The target is a pentapeptide repeat-containing protein from Candidatus Saccharibacteria.

Target sequence: MRATNKITAAIRANDLPTYQRERYPAIQEGEFVRFTDEDLHGVDFDQFVMGFFVFQNCNLDDAKHIYGQPIYFTNSSVRNVDFRGVKAIIEAEDCDFRGMKYDEETQFVYGSGKLATRSRFINCKLDDETRDFLRQQGAEIN

Starting minibinder, the first working design: DRAETTKMYLAEVIFYFKKASKYFNLLIKAIKEGDPDDTDSAGSKLANSLHLLKKSIKNLVNYIKQ

The two are predicted to dock like this:
Amino acid sequence: MRATNKITAAIRANDLPTYQRERYPAIQEGEFVRFTDEDLHGVDFDQFVMGFFVFQNCNLDDAKHIYGQPIYFTNSSVRNVDFRGVKAIIEAEDCDFRGMKYDEETQFVYGSGKLATRSRFINCKLDDETRDFLRQQGAEIN
Amino acid sequence: DRAETTKMYLAEVIFYFKKASKYFNLLIKAIKEGDPDDTDSAGSKLANSLHLLKKSIKNLVNYIKQ
Repeated sequence: MRATNKITAAIRANDLPTYQRERYPAIQEGEFVRFTDEDLHGVDFDQFVMGFFVFQNCNLDDAKHIYGQPIYFTNSSVRNVDFRGVKAIIEAEDCDFRGMKYDEETQFVYGSGKLATRSRFINCKLDDETRDFLRQQGAEIN
Repeated sequence: DRAETTKMYLAEVIFYFKKASKYFNLLIKAIKEGDPDDTDSAGSKLANSLHLLKKSIKNLVNYIKQ
């Protein structure tokens, strides 16, 4: 795993060239970019192309524009995250998503039928309204 | 070095171009087989891959223009 301190710092500084250089080895080798114990609260990911990101024990409260297929979360805080206008596949376990924002453009399921790719929210904290929205879309909630 | 960083942006463009090509081929296969669920799923994955490709190209072009 590349040192995620530099990637996190580049993201917070909105430093695209540094971000691109630090994640380049993961792109070349087809590996995940793993963030462990990082503070990414309030980050707007709109400028960043997000690949296969794994967030373990991270703070992503109030983040925006989290795109990707998939983005993995474990043991992370993702409160008040803004998914309005976002299409993403989220694979989350033991995370807090309370306060999630979403709208009619938000999609957590790609495709239809048994071959659809569905986001999964396993043992996650979710508002009741958000649970209803996710179920209506066909995401997995356990 | 600026040239080396440019190559790193280009690598990401190539990565998402390959993803889009894969899902385009799957879409064509699903259409030929007449499977509407596979068509919808491949089409959705293609659309997302094209979105990420566009974003990676924008970032490359913006870097070159600096």

None of these binders has been made or tested, so all structures and outcomes are computed predictions.

Is the predicted effect of Y9Q+D40S+N59W on affinity positive, negative, or null? Strongly negative. In the working design, binder Tyr9 lies against target Pro17 and Gln20, while binder Asp40 and Asn59 hydrogen-bond to the target's Ser112 and Gln47 backbone, respectively. The mutant cannot be placed reliably on the target, and no single edit can be blamed.

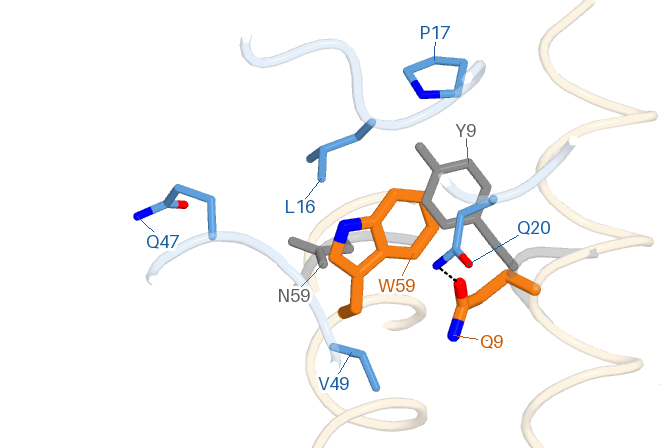
N59W and Y9Q, with old side chains gray, new ones orange, and target residues including Leu16, Pro17, Gln20 and Gln47 blue. These views use one predicted model apiece and draw its polar contacts as dashes; the text follows the consensus of the predictions, so the two can differ.

Is the T5S+E12Q+Y63F mutant predicted to be a stronger or weaker binder than the working design? Far weaker. Binder Thr5 and Tyr63 originally touch target Pro17, and binder Glu12 forms a salt bridge with target Arg23. Glutamine lacks the charge for that bridge, a plausible cause, though the mutant yields no trustworthy complex to inspect.

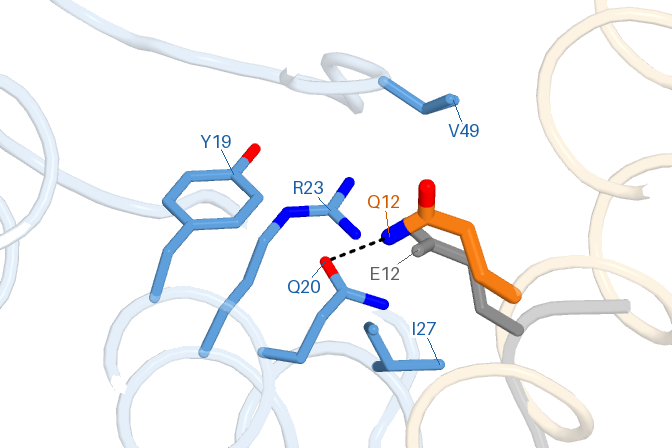
E12Q beside target Gln20, Arg23 and Val49.

Does K55Y leave the target bound more firmly in the model? No, much less firmly. Binder Lys55 hydrogen-bonds to the backbone of target Asp46 and rests against target Val49. The mutant's placement is uncertain, but a rigid ring probably cannot reproduce the contacts of a flexible chain tipped with an amine.

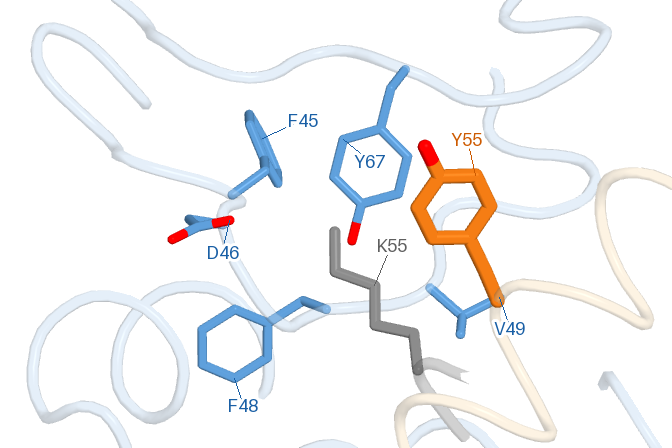
K55Y near target Asp46, Val49 and Tyr67.

Is the binder expected to be worse after E12R+Y16F+K19R? Yes, far worse, with no dependable bound arrangement. Binder position 12 now offers a positive charge to target Arg23, and binder Tyr16 loses the hydroxyl that bonds to the backbone of target Met50. Either could hurt, whereas binder Lys19 only grazes target Phe52 to begin with.

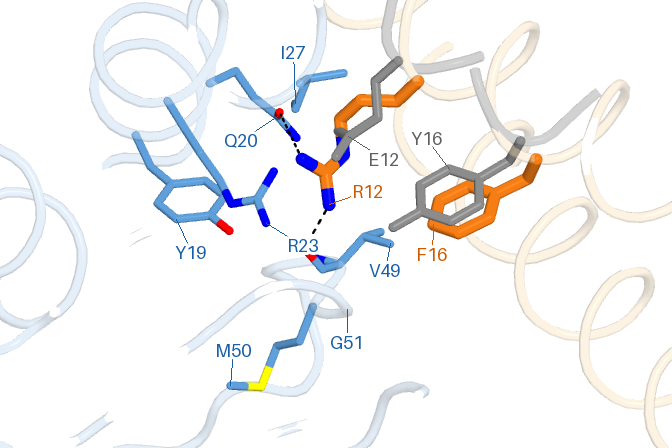
E12R and Y16F with target Gln20, Arg23, Val49 and Met50.

Does D37L+K55L+Y63F have a positive, negative, or null effect on computed affinity? A large negative one. Leucine cannot supply the hydrogen bonds from binder Asp37 to target Ser112 or from binder Lys55 to the target's Asp46 backbone. The new contacts are unknown, but the result fits a need for lysine's amine at position 55.

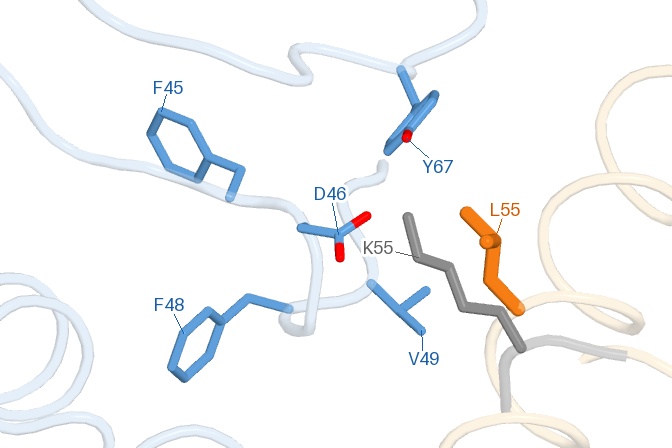
K55L near target Asp46, Val49 and Tyr67.

Is S41N+K45R+N59L modelled as stronger or weaker than the working design? Much weaker. Before the edits, binder Ser41 sits against target Leu115, and binder Lys45 and Asn59 hydrogen-bond to target Thr117 and Gln47, respectively. Larger side chains might crowd the target loop, or the bond from position 59 might be missed. Without a credible complex, both remain guesses.

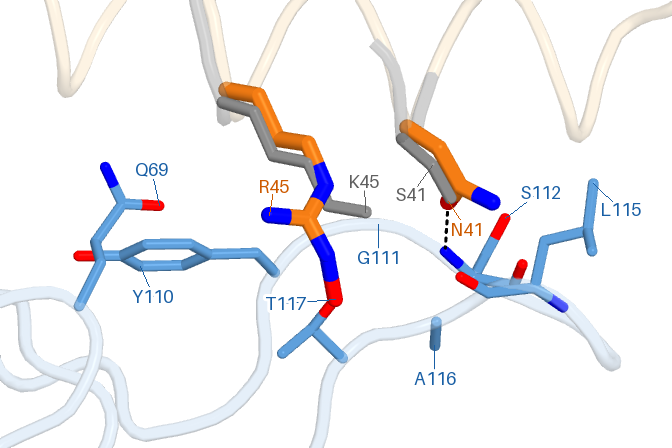
S41N and K45R beside target Tyr110, Leu115 and Thr117.

Would E12M alone be expected to hold the target more firmly? No, far less firmly, and the binder finds no convincing position. Methionine could still pack against target Val49, but cannot replace the bonds from binder Glu12 to target Arg23 and Gln20. This single edit suggests that the carboxylate itself matters.

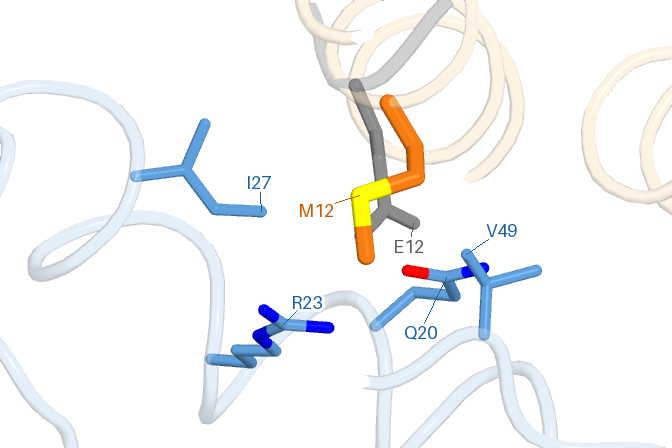
E12M among target Gln20, Arg23, Ile27 and Val49.

Is predicted binding worse after N48A? No, it is about the same, and the edit is not kept. Binder Asn48 touches target Gln69 and hydrogen-bonds to target Tyr110, while alanine retains only packing against that tyrosine. The hydrogen bond appears dispensable.

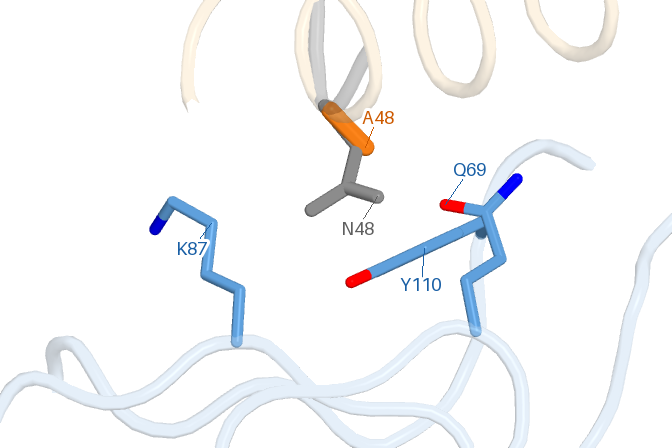
N48A with target Gln69, Lys87 and Tyr110.

Is the modelled effect of S49D on affinity positive, negative, or null? Essentially null, so serine stays. Neither side chain at binder position 49 makes a lasting target contact, which probably explains why the added charge is tolerated.

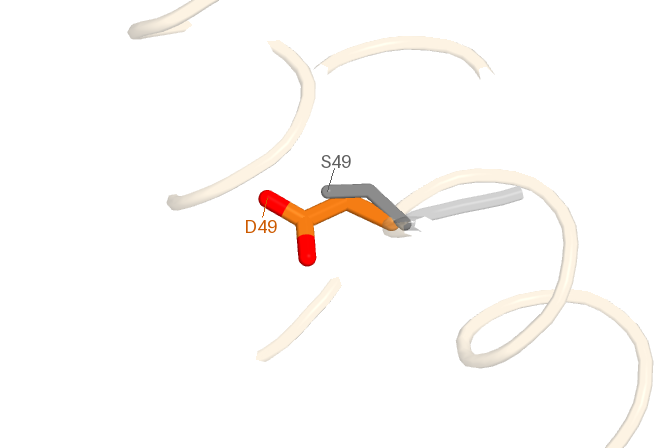
S49D, with no target residue close enough to be drawn.

Is the H51A mutant a stronger or weaker binder in the predictions? Neither, it is about on par with the working design and is set aside. Binder His51 has no persistent partner on the target, nor does alanine, so removing the ring seems to cost little.

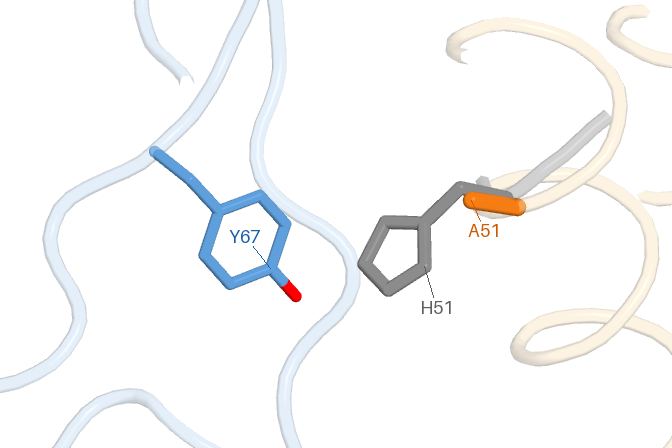
H51A near target Tyr67.

Does M8F+D40E+K45L give a firmer predicted grip on the target? No, about as firm, and the edits are dropped. Binder Phe8 keeps methionine's contacts with target Arg21 and Tyr24 and adds Gln20. Binder Glu40 loses the hydrogen bond to target Ser112, while binder Leu45 trades one with target Thr117 for packing against target Tyr110. Gains and losses may cancel.

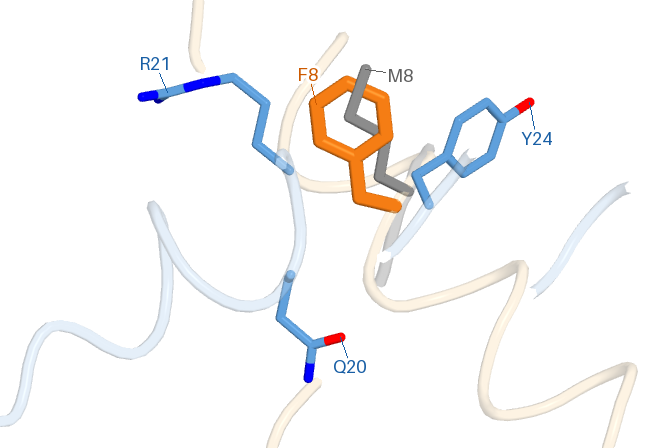
M8F beside target Gln20, Arg21 and Tyr24.

Is computed binding worse after E12N+K19T+S56M? Yes, far worse, and the bound geometry is unresolved. Binder Lys19 and Ser56 originally only brush the target, so suspicion falls on replacing binder Glu12 with a shorter, neutral residue unable to form a salt bridge with target Arg23. The other edits may contribute.

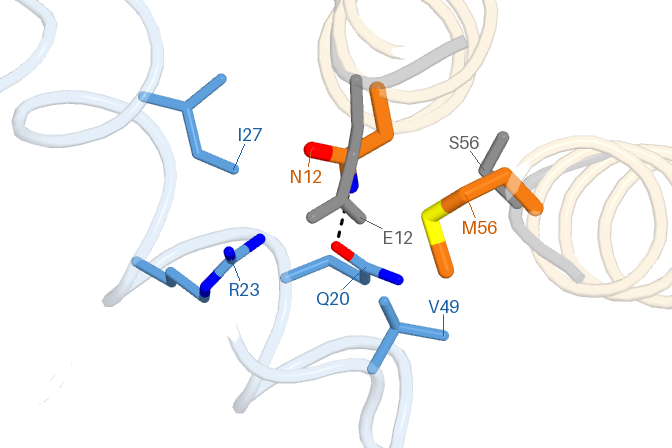
E12N and S56M with target Gln20, Arg23 and Val49.

Is the effect of L52P on predicted affinity positive, negative, or null? Positive, and the mutant becomes the working design. At binder position 52, leucine and proline alike just skim target Val49. Binder His51 gains contact with target Tyr67, while hydrogen bonds to target Leu16 and Tyr110 disappear. Proline often bends or destabilizes a helix and might shift this one favorably, but the contacts do not clearly explain the gain.

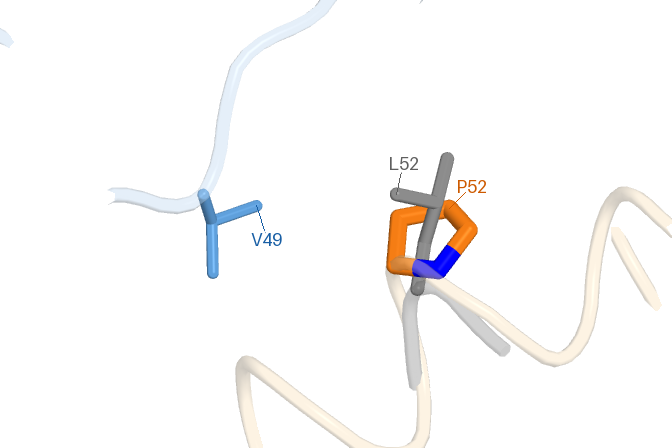
L52P near target Val49.

Is S41A+S44D+K45H predicted to bind more strongly or more weakly than this working design? More strongly, and all three edits carry forward. Binder Ala41 gives up serine's hydrogen bonds to the target backbone but nestles against target Gly111 and Leu115. Binder Asp44 adds a hydrogen bond to target Gln107. Binder His45 preserves lysine's bond to target Thr117 and also meets target Tyr110 and Gln69. Together they seem to fit these loops better, though their shares cannot be separated.

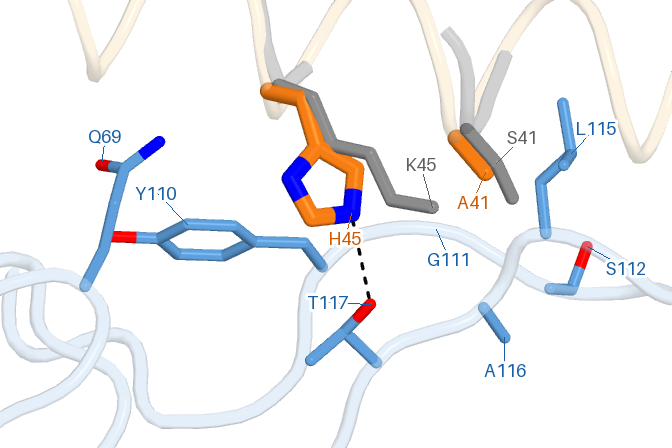
S41A and K45H with target Tyr110, Gly111, Leu115 and Thr117.

Does Y9S+Y16F+H45T leave the target more firmly bound in the model? No, much less firmly, with no reliable docking. The edits remove the ring of binder Tyr9 from target Leu16, Pro17 and Gln20, and that of binder His45 from target Tyr110. Binder Tyr16 also loses the hydroxyl that bonds to target Arg23 and Met50. Both mutants containing Y16F fare badly, but neither isolates it.

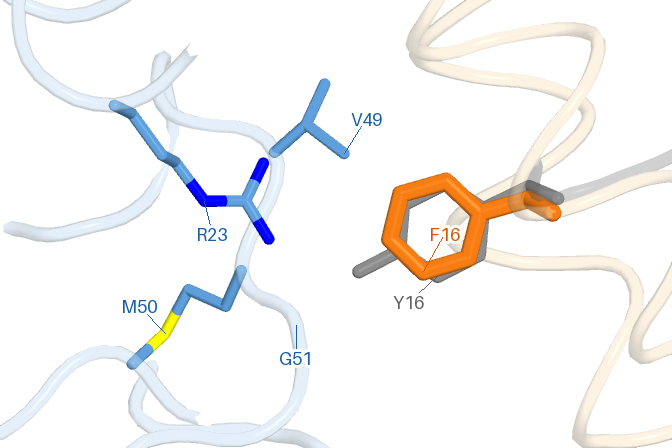
Y16F beside target Arg23, Val49 and Met50.

Is the binder predicted to be worse after T5D+N48A+H51V? No, it is predicted to bind better, and these edits join the working design. Binder Asp5 forms a salt bridge with target Arg21, where threonine offers a hydrogen bond and packing. Binder Ala48 keeps asparagine's contacts with target Lys87 and Tyr110 and bonds through its backbone to target Gln69. Binder Val51, like histidine, leans on target Tyr67. The charge pair is an appealing but unproven explanation, given that N48A alone makes little difference in the starting design.

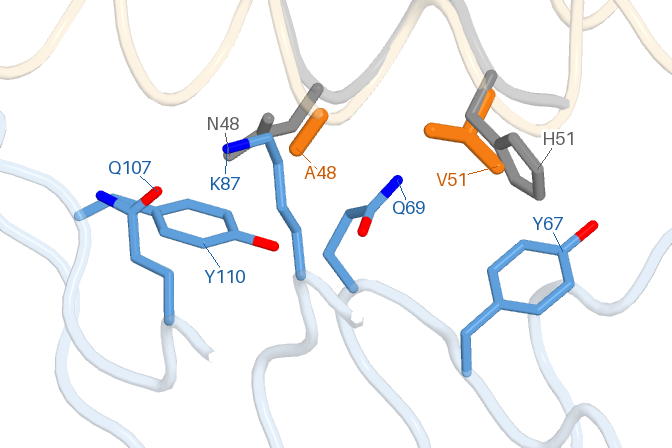
N48A and H51V with target Tyr67, Gln69, Lys87 and Tyr110.

Is the computed effect of M8Y+D38H+V51I on affinity positive, negative, or null? Negative, so the working design stands. Binder Asp38 has a salt bridge to target Lys114 and hydrogen bonds to the target backbone at Lys114 and Leu115, whereas histidine merely touches Leu115. Binder Tyr8 adds contact with target Gln20, and binder Ile51 meets target Lys87 instead of Tyr67. Losing the aspartate's bonds probably outweighs hydrogen bonds gained elsewhere.

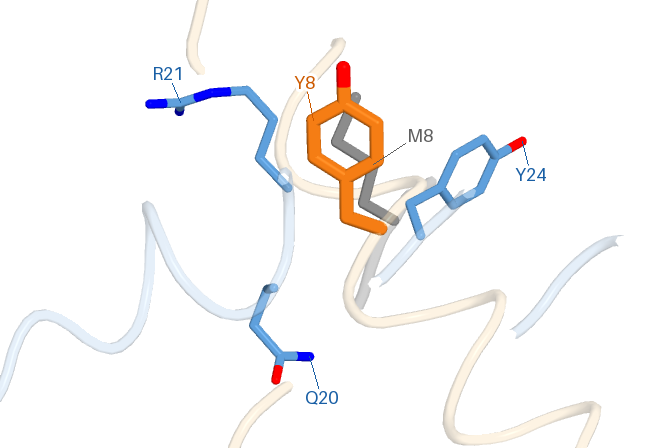
M8Y beside target Gln20, Arg21 and Tyr24.

The best design overall carries T5D+S41A+S44D+K45H+N48A+H51V+L52P and is predicted to bind far better than the start, with a confidently modelled interface.

Final sequence: DRAEDTKMYLAEVIFYFKKASKYFNLLIKAIKEGDPDDTDAAGDHLAASLVPLKKSIKNLVNYIKQ

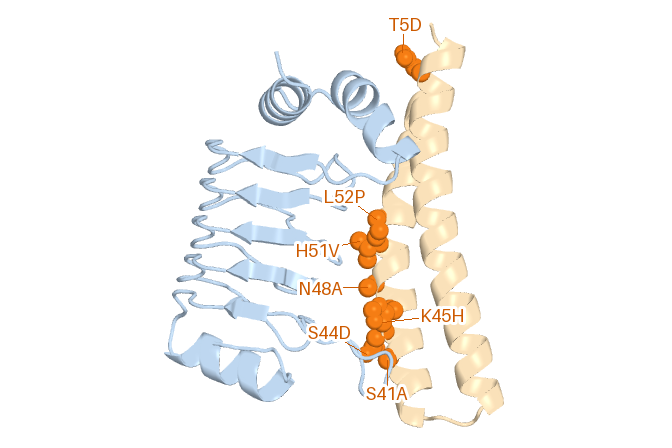
The final complex, with the target pale blue, the binder pale orange, and side chains that differ from the start as orange spheres.

On the binder's first helix, the predictions favor acidic side chains facing the target's arginines. Binder Glu12, paired with target Arg23, has the strongest support, since every mutant replacing it fares far worse. Binder Asp5 pairs with target Arg21. Around them, binder Met8, Tyr9, Phe15 and Tyr16 provide hydrophobic and aromatic packing against target Tyr24, Leu16, Phe52 and Val49, respectively.

On the second helix, the predictions favor binder Lys55, reaching the backbone of target Asp46, and Pro52, whose benefit remains unexplained. Grouped edits support acidic binder residues at 37, 38 and 44 for target Ser112, Lys114 and Gln107, small ones at 41 and 48, histidine at 45 against target Tyr110 and Thr117, and asparagine at 59 for the target's Gln47 backbone. Binder positions 49 and 51 appear more tolerant.

The models argue against neutralizing or reversing the charge at binder position 12 and against tyrosine at 55. More tentatively, they disfavor enlarging position 41 or stripping the binder of Tyr9's ring, Tyr16's hydroxyl or Asp38's charge.